# Mutating a nanobody against RnpM

The target is the RNase P modulator RnpM from Adlercreutzia.

Target sequence: MPIQTNKRQRTCISCGATREKGGLFRIVRPAEGPVAFDGSGRRSGRGAYVCSGACLAAARKTRKLERALRCKVTDEDYDRVLRELALAEASEQNEE

Starting nanobody, numbered sequentially rather than by an antibody scheme: EVQLVESGGGLVQAGGSLRLSCVASGITLSDHTLAWYRQPPGNERDWVATIVESLTLYADSVKGRFTVSRDNAKNTLYLQMNSLEPEDTATYYCWDNNRKIWGQGTLVTVSS

Folding the sequences together gives this model.
Amino acid sequence: MPIQTNKRQRTCISCGATREKGGLFRIVRPAEGPVAFDGSGRRSGRGAYVCSGACLAAARKTRKLERALRCKVTDEDYDRVLRELALAEASEQNEE
Amino acid sequence: EVQLVESGGGLVQAGGSLRLSCVASGITLSDHTLAWYRQPPGNERDWVATIVESLTLYADSVKGRFTVSRDNAKNTLYLQMNSLEPEDTATYYCWDNNRKIWGQGTLVTVSS
């Protein structure tokens, strides 16, 4: 792992890849409400990062999101977040 | 080597149906995030549908008419297209989001 001197890099909780923050998708535990996909990357709360929907799906099997966010993550939370993340992925492929 | 090959396109009258296939070689599609995109003549490529695990998602313009599915044993992604409209005319591409690769496309033409 490189030393994080600029705080711009984050690590995918599923595969361990390290990338600039914009190269990963953020999932947040907000102060109020359920675990959510953070499209802006600026929502308050504890965050966890994944490369893709596939990485999130893999993390579900091993409860890595629960560990990273230090909270319960229900099956409905996973389904909702995966849906939102997959939509964001689709939008990125439409750019230009 | 590593390829996605779409097939099943063609000419169909409005109201008709087609089933597109995307066969992978050199890679395994199971557990991948897979999608269909389409490029209407003279326009940019637009998202159509995504499948990840058992979850399927659709663009609003195709909801209720198109169904995405996969057969892991055949290493194939499908798009069933029903109630086709002239606005569905496009080249359809499959996309493997894990590998970041596109297929070569299959043309669908829907006539009035």
């Amino acid at each position: 792992m490189p030393i994080q001197t600029n705080k711009r890099q984050r690590t995918c909780i599923s595969c361990g890849a390290t990338r600039e923050k914009g190269g990963l998708f953020r999932i947040v535990r907000p102060a109020e409400g359920p675990v959510a996909f953070d499209g802006s990357g600026r929502r308050s709360g504890r965050g966890a990062y994944v490369c893709s929907g596939a990485c999130l799906a893999a993390a579900r099997k091993t409860r890595k999101l629960e560990r990273a966010l230090r909270c319960k993550v229900t099956d409905e939370d996973y389904d909702r977040v995966l849906r939102e993340l997959a939509l964001a992925e689709a939008s990125e492929q439409n750019e230009e | 080597e590593v390829q996605l090959v779409e097939s099943g396109g063609g000419l169909v009258q409005a109201g008709g149906s087609l089933r597109l296939s995307c066969v992978a070689s050199g890679i395994t599609l199971s557990d991948h995030t897979l999608a269909w995109y389409r490029q209407p003549p003279g326009n940019e490529r637009d998202w159509v549908a995504t499948i990840v695990e058992s979850l399927t998602l659709y663009a609003d313009s195709v909801k209720g008419r198109f169904t995405v599915s996969r057969d892991n044993a055949k290493n194939t992604l499908y798009l069933q297209m029903n109630s086709l409209e002239p606005e569905d005319t496009a080249t359809y591409y499959c996309w493997d989001n894990n590998r970041k690769i596109w297929g070569q496309g299959t043309l669908v033409t829907v006539s009035s």

Every structure and binding outcome here is a computed prediction, with no measurement behind it.

## Step 1: L57F

Bottom line on L57F: poorer predicted binding. Binder L57, in CDR2, rests against R83, A86 and L87 on a target helix. With phenylalanine there, the complex has no reliable pose. A rigid ring may be too bulky for a spot that accommodates leucine. The starting design remains the current lead.

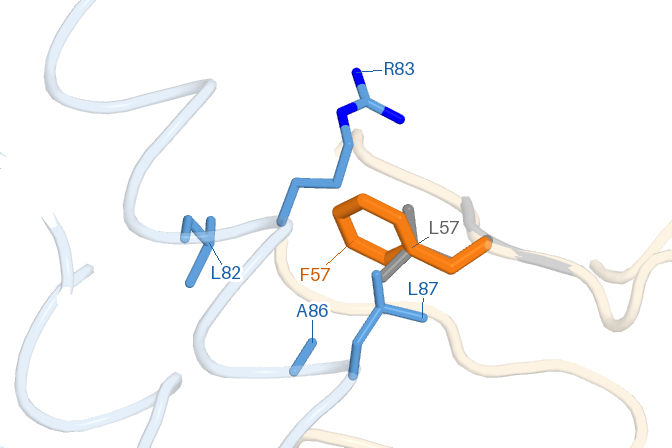
L57F laid onto the earlier pose, with the old side chain gray, the new one orange, and target L82, R83, A86 and L87 blue. These views use one predicted model apiece and draw its polar contacts as dashes; the text follows the consensus of the predictions, so the two can differ.

## Step 2: L55K

Here L55K is examined, and predicted binding is diminished. Binder L55, also in CDR2, lies against target L82 and R83, whereas the lysine variant cannot be placed with confidence. Lysine probably covers target L82 less well, and it would bring a positive charge close to an arginine.

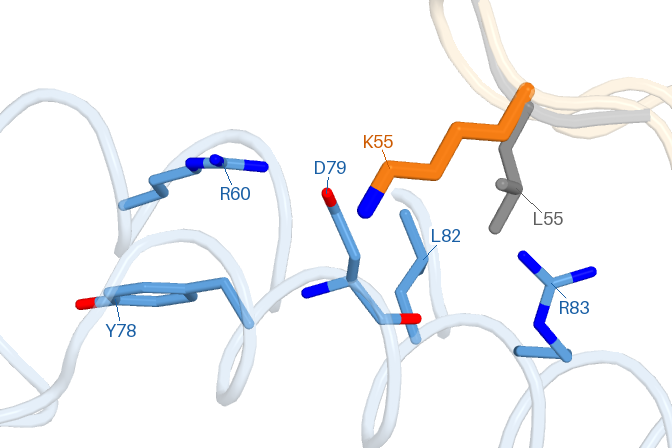
L55K laid onto the earlier pose, near target R60, Y78, D79, L82 and R83.

## Step 3: T33V+T56P+L57I

With T33V+T56P+L57I, the nanobody is expected to bind about as strongly as before. In CDR1, T33 hydrogen-bonds to the backbone of target A54, while valine, lacking the hydroxyl, simply leans on that residue. Binder position 56 makes no lasting contact either way. I57 keeps target R83 but trades A86 and L87 for L82.

Elsewhere, binder L55 exchanges target L82 for D79, binder E53 leaves target A57, and framework Y37 loses its hydrogen bond to the backbone of target A90. The rearrangement brings no net gain and is not kept.

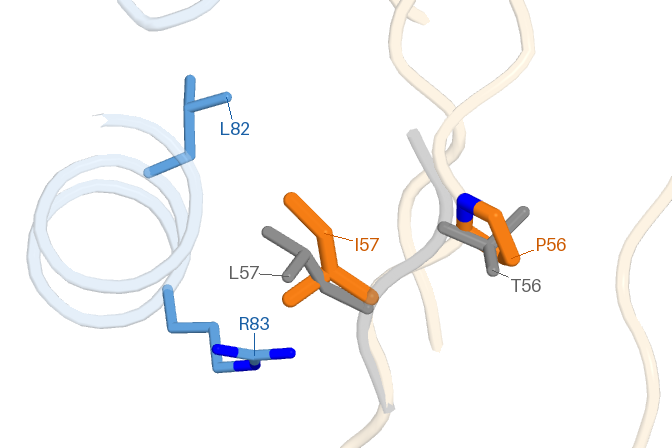
L57I and T56P near target L82 and R83, with the old binder laid onto the new pose.

## Step 4: L57T

L57T makes the nanobody a worse binder in the prediction. No dependable pose replaces the one in which leucine meets target R83, A86 and L87. Threonine is shorter and more polar, so it probably cannot cover this stretch of helix.

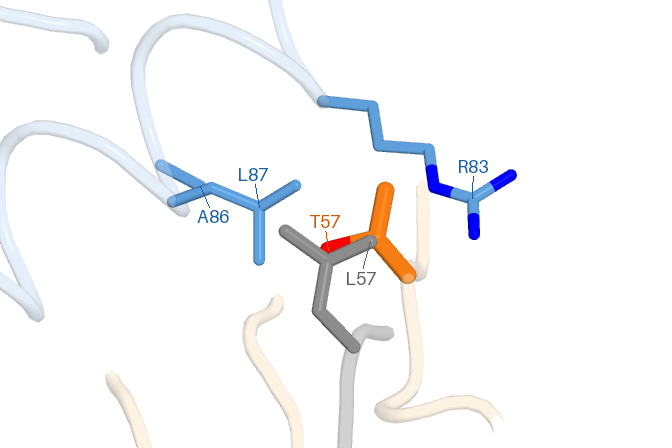
L57T beside target R83, A86 and L87.

## Step 5: L55Y+W95Y

The verdict on L55Y+W95Y: weaker predicted binding. In the current lead, L55 contacts target L82 and R83, and W95 in CDR3 lies against target Q93. The variant's placement is uncertain. Either a bulkier residue at 55 or a smaller ring at 95 could spoil the fit, and this step cannot separate them.

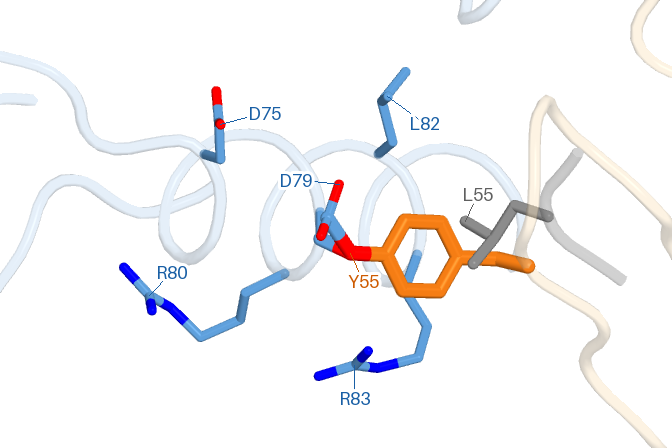
L55Y among target D75, D79, R80, L82 and R83.

## Step 6: E53D+D96G

Here the pair is E53D+D96G, and modelled binding is greatly enhanced. In CDR2, D53 keeps the negative charge and the contact with target A57 on a shorter side chain. Position 96, in CDR3, has no steady target contact before or after.

The contact changes lie elsewhere. Binder T33 and W95 now press against target E89, W95 gains a hydrogen bond to target Q93, and binder N97 loses its hydrogen bond to target E89. Glycine may let CDR3 settle differently, or removing an acid may ease the approach to that glutamate, but neither mutation is tested alone. This variant becomes the current lead.

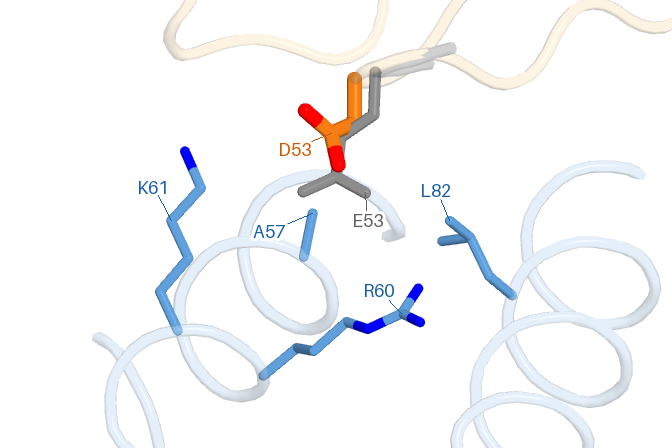
E53D with target A57, R60, K61 and L82.

## Step 7: D53Y

If the current lead takes D53Y, it is predicted to bind much less strongly. Aspartate sits against target A57, while tyrosine contacts target A58 instead. The ring may not fit the original spot, and it also removes a negative charge near target K61.

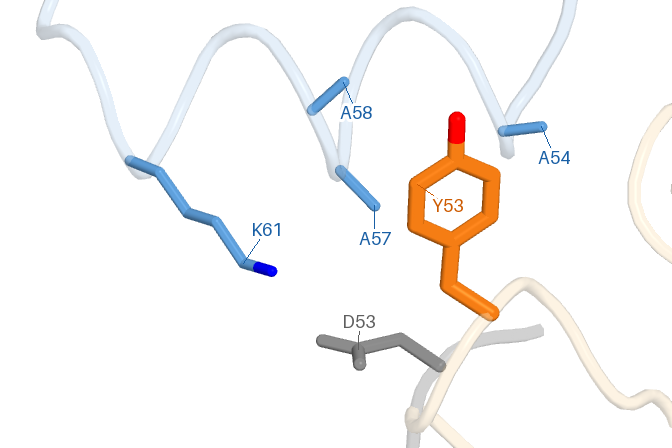
D53Y with target A54, A57, A58 and K61.

## Step 8: V52G

V52G makes computed binding far worse. Binder V52, in CDR2, nestles against target G53 and L82, and without its side chain no convincing pose emerges. A target glycine leaves room for close approach, and valine probably fills that space. Added loop flexibility could also contribute.

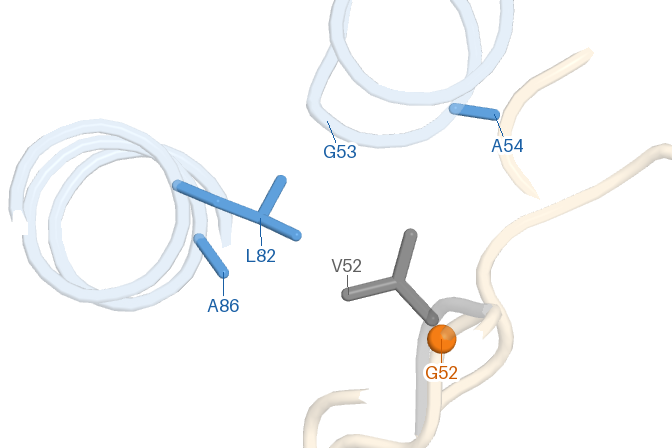
V52G laid onto the earlier pose, facing target G53, A54, L82 and A86.

## Step 9: L57F+N97L

Bottom line on L57F+N97L: much poorer predicted binding. In the current lead, L57 covers target R83, A86 and L87, while N97 touches and hydrogen-bonds to target S52. The variant has no trustworthy pose. L57F was already unfavorable alone in step 1, so the loss says little about N97L.

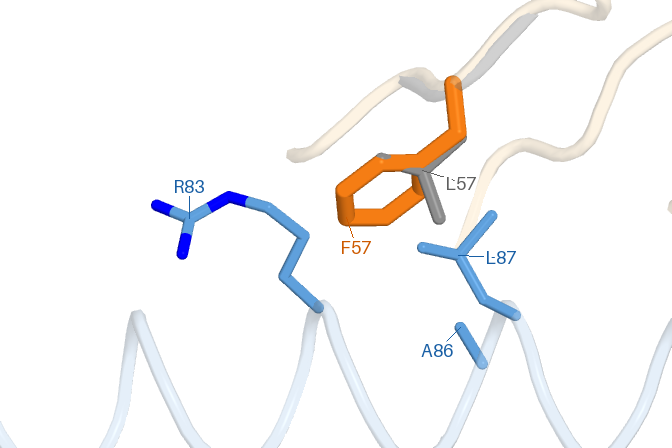
L57F laid onto the earlier pose, against target R83, A86 and L87.

## Step 10: T33W+L55I

Here T33W+L55I is examined, and predicted binding drops sharply. Binder W33 spreads across target G53, A54, A86 and E89 but lacks threonine's hydrogen bond to the A54 backbone. Binder I55 keeps target L82 and swaps R83 for D79.

Although binder Y37 gains packing against target A90, binder V52 loses target G53, binder L57 loses target A86, and binder W95 loses its hydrogen bond to target Q93. The large ring may make its contacts at its neighbors' expense, though L55I could share the blame.

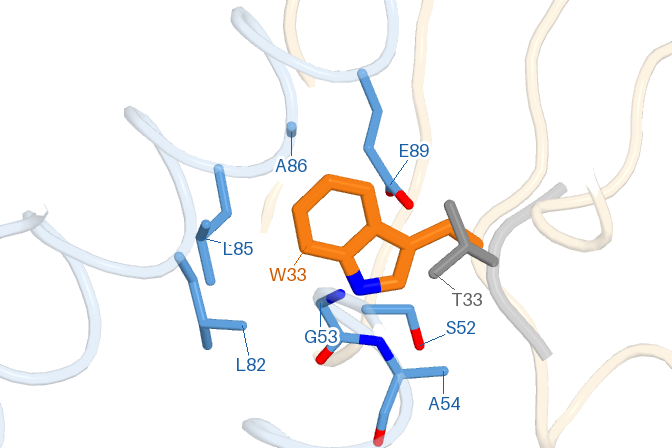
T33W among target S52, G53, A54, L82, L85, A86 and E89.

## Step 11: D31A+T33F+N97Y

Given D31A+T33F+N97Y, the nanobody is expected to bind far less strongly. Beforehand, D31 in CDR1 only grazes target A54, binder T33 bonds to that residue's backbone and touches target E89, and binder N97 bonds to target S52. Afterward the pose is unresolved. Aromatic rings replacing small polar side chains plausibly crowd this area, but no mutation is isolated.

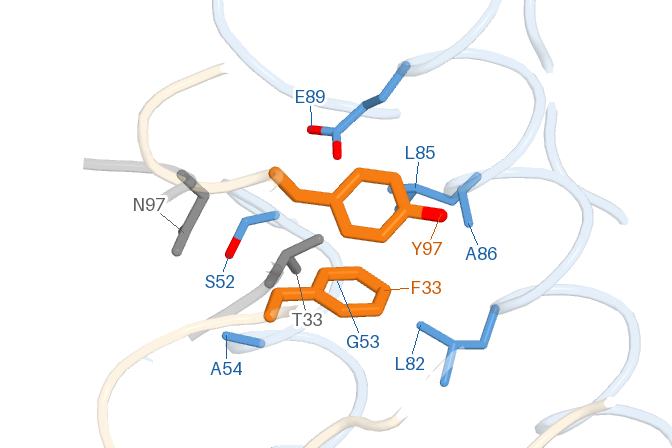
T33F and N97Y near target S52, G53, A54, L82, L85, A86 and E89.

## Step 12: D31S+D53N+N97S

D31S+D53N+N97S makes the nanobody a much worse binder in the prediction. Binder S31 still brushes target A54, and binder N53 still meets target A57. Binder S97 gives up the hydrogen bond to target S52 and only skims S52 and E89. These modest changes do not explain so large a drop. Losing the negative charges at binder positions 31 and 53 is one possible cause.

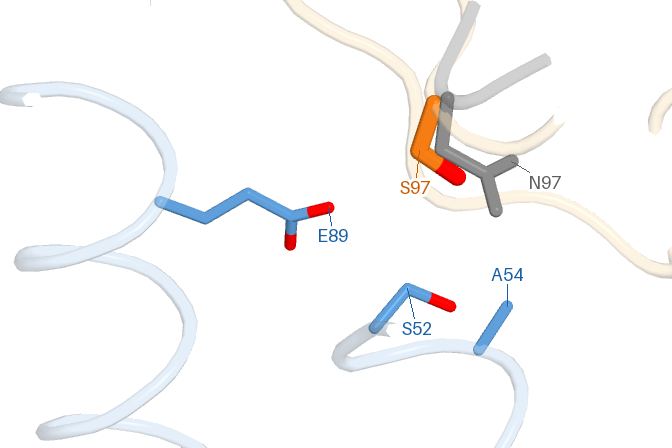
N97S beside target S52, A54 and E89.

## Step 13: T50V+K100H+I101K

The verdict on T50V+K100H+I101K: improved predicted binding. Position 50, in CDR2, lightly touches target A86 and A90 as either threonine or valine. CDR3 positions 100 and 101 have no persistent target contact in either design. Framework D46 gains a hydrogen bond to target N94.

Valine may suit the nonpolar alanines better than a hydroxyl does, but the contacts do not show which mutation matters. All three are carried into the current lead.

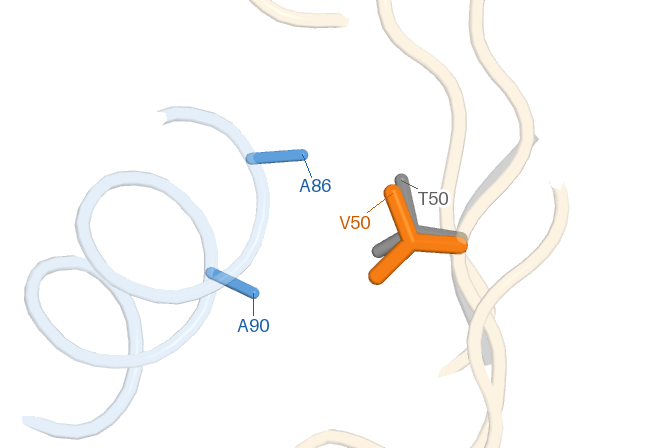
T50V opposite target A86 and A90.

## Step 14: N97S

Here N97S is examined alone, and modelled binding is enhanced. Asparagine's packing and hydrogen bond with target S52 give way to glancing contacts with target S52 and E89. Binder W95 also loses its hydrogen bond to target Q93.

The contacts do not account for the gain, although a smaller residue may let the surrounding surfaces settle together. The result suggests that the loss in step 12 came from D31S, D53N or both, with the caveat that the background differs. N97S joins the current lead.

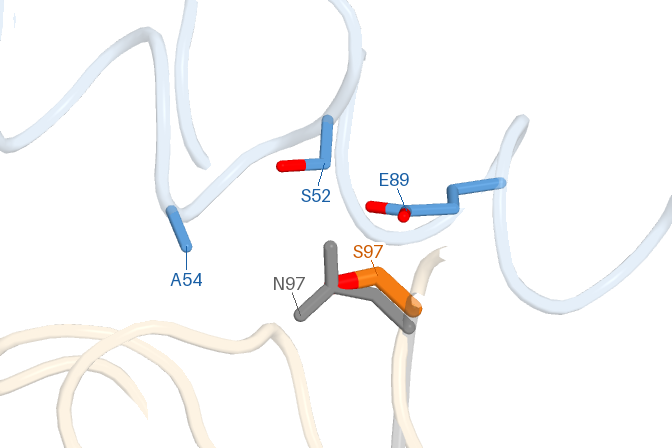
N97S with target S52, A54 and E89.

## Step 15: L57N

If the current lead takes L57N, it is predicted to bind much more weakly. Leucine still spans target R83, A86 and L87, while the asparagine variant finds no well-defined pose. The two side chains are similar in size, which suggests that this site needs hydrophobic character as well as fit.

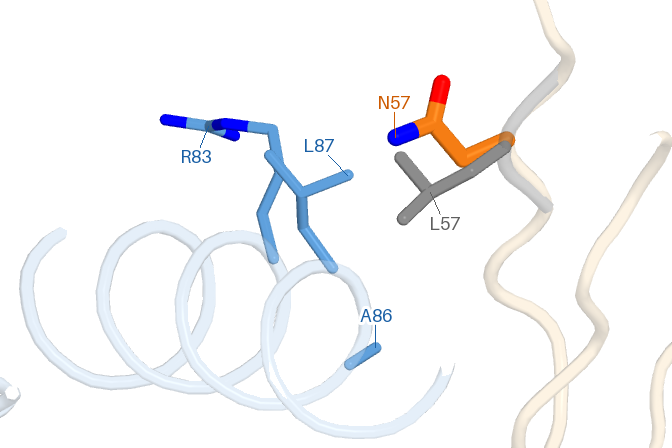
L57N laid onto the earlier pose, beside target R83, A86 and L87.

## Step 16: V52W

V52W makes predicted binding far worse. Binder V52 now fits against target G53, A54 and L82, and the tryptophan variant cannot be reliably positioned. Together with V52G, this points to a small space that needs filling but has no room for a large ring.

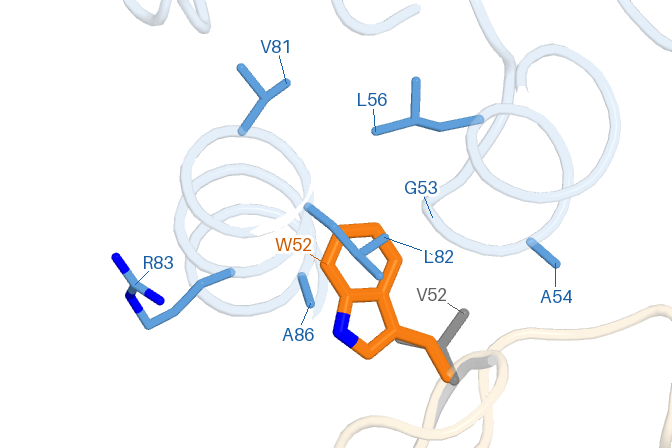
V52W laid onto the earlier pose, among target G53, A54, L56, V81, L82, R83 and A86.

## Step 17: D53L+L55V+H100K

Bottom line on D53L+L55V+H100K: much poorer computed binding. In the current lead, D53 touches target A57, forms a salt bridge with target K61 and hydrogen-bonds to target Y78. Binder L55 meets target L82 and R83, and binder H100 has no steady contact.

The variant yields no credible pose. Leucine can make neither of aspartate's polar interactions, so D53L is a likely contributor, but the shorter valine at 55 and the reversion at 100 cannot be excluded.

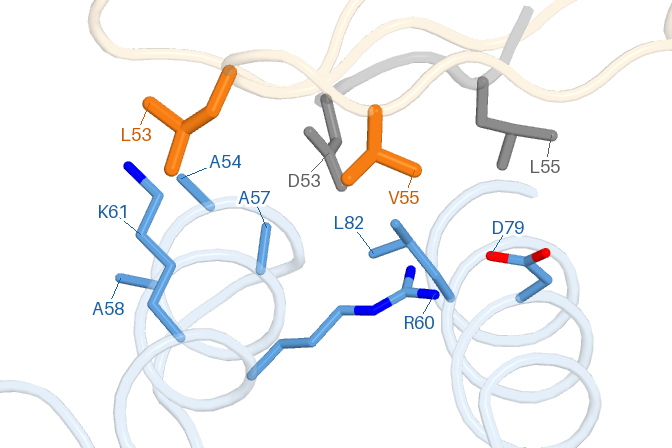
D53L and L55V near target A54, A57, A58, R60, K61, D79 and L82.

## Step 18: L55Y+L57M

Here the pair is L55Y+L57M, and predicted binding is greatly diminished. Binder Y55 hydrogen-bonds to target R60 and D79 and lies against D79 and L82, but leaves R83. Binder M57 keeps target R83 and L87 while losing A86.

Elsewhere, binder D53 loses its salt bridge to target K61, binder V52 loses target A54, and the backbone of framework W47 loses its hydrogen bond to target N94. The new hydrogen bonds apparently do not repay the wider disruption, and the current lead stands.

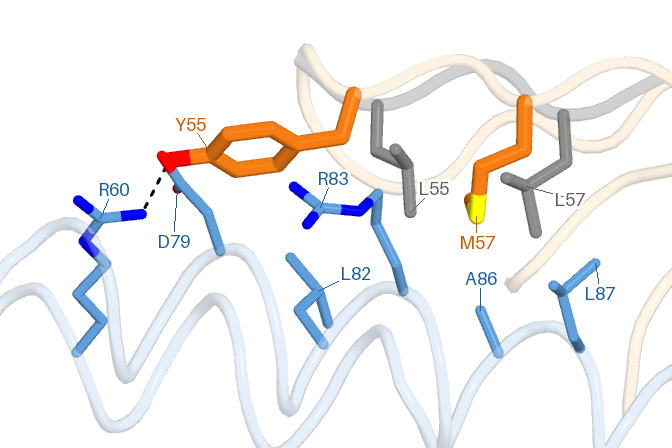
L55Y and L57M with target R60, D79, L82, R83, A86 and L87.

## The design with T50V+E53D+D96G+N97S+K100H+I101K

The best design overall comes from step 14 and includes the mutations from steps 6 and 13. It has a confidently modelled interface and is predicted to bind far better than the starting nanobody.

Final sequence: EVQLVESGGGLVQAGGSLRLSCVASGITLSDHTLAWYRQPPGNERDWVAVIVDSLTLYADSVKGRFTVSRDNAKNTLYLQMNSLEPEDTATYYCWGSNRHKWGQGTLVTVSS

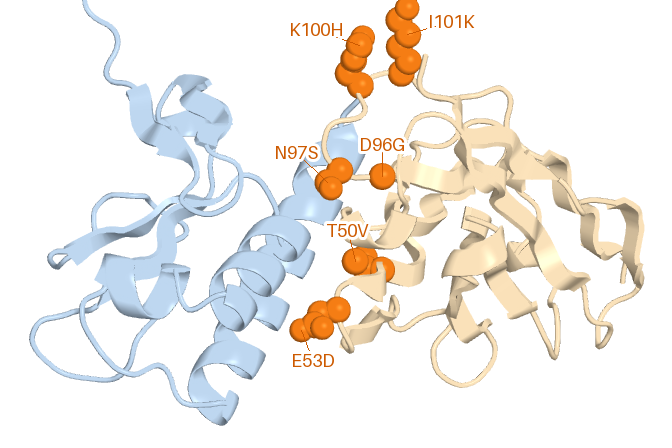
The whole final complex, with the target pale blue, the binder pale orange and the side chains that differ from the start as orange spheres.

## What this target wants from a binder

The predictions favor a closely fitted aliphatic patch in CDR2: V52 against target G53, A54 and L82, L55 against target L82 and R83, and L57 against target R83, A86 and L87. Beside it they favor a short acid, D53, which reaches target K61 and Y78. Every variant that removes this aspartate fares far worse, though only D53Y does so in isolation.

Small polar residues are favored at binder positions 33 and 97. In the final model, T33 hydrogen-bonds to target E89 and to the backbone of target G53 and A54, and serine is preferred to asparagine at 97. Farther along the target helix, binder Y37, W47, W95 and W102 supply aromatic packing across target L87, E89, A90 and Q93. Binder D46 and the W47 backbone hydrogen-bond to target N94, and binder R45 to the backbone of target E96. These framework contacts are never tested by mutation, and binder V50, G96, H100 and K101 are supported only as members of groups.

The predictions argue against large rings at binder positions 52, 53 and 57, and probably at 33 and 55, where they appear only in combinations. They also disfavor glycine at 52, lysine at 55 and polar residues at 57. Overall, they favor preserving the fit across the whole interface over adding contacts at any one position.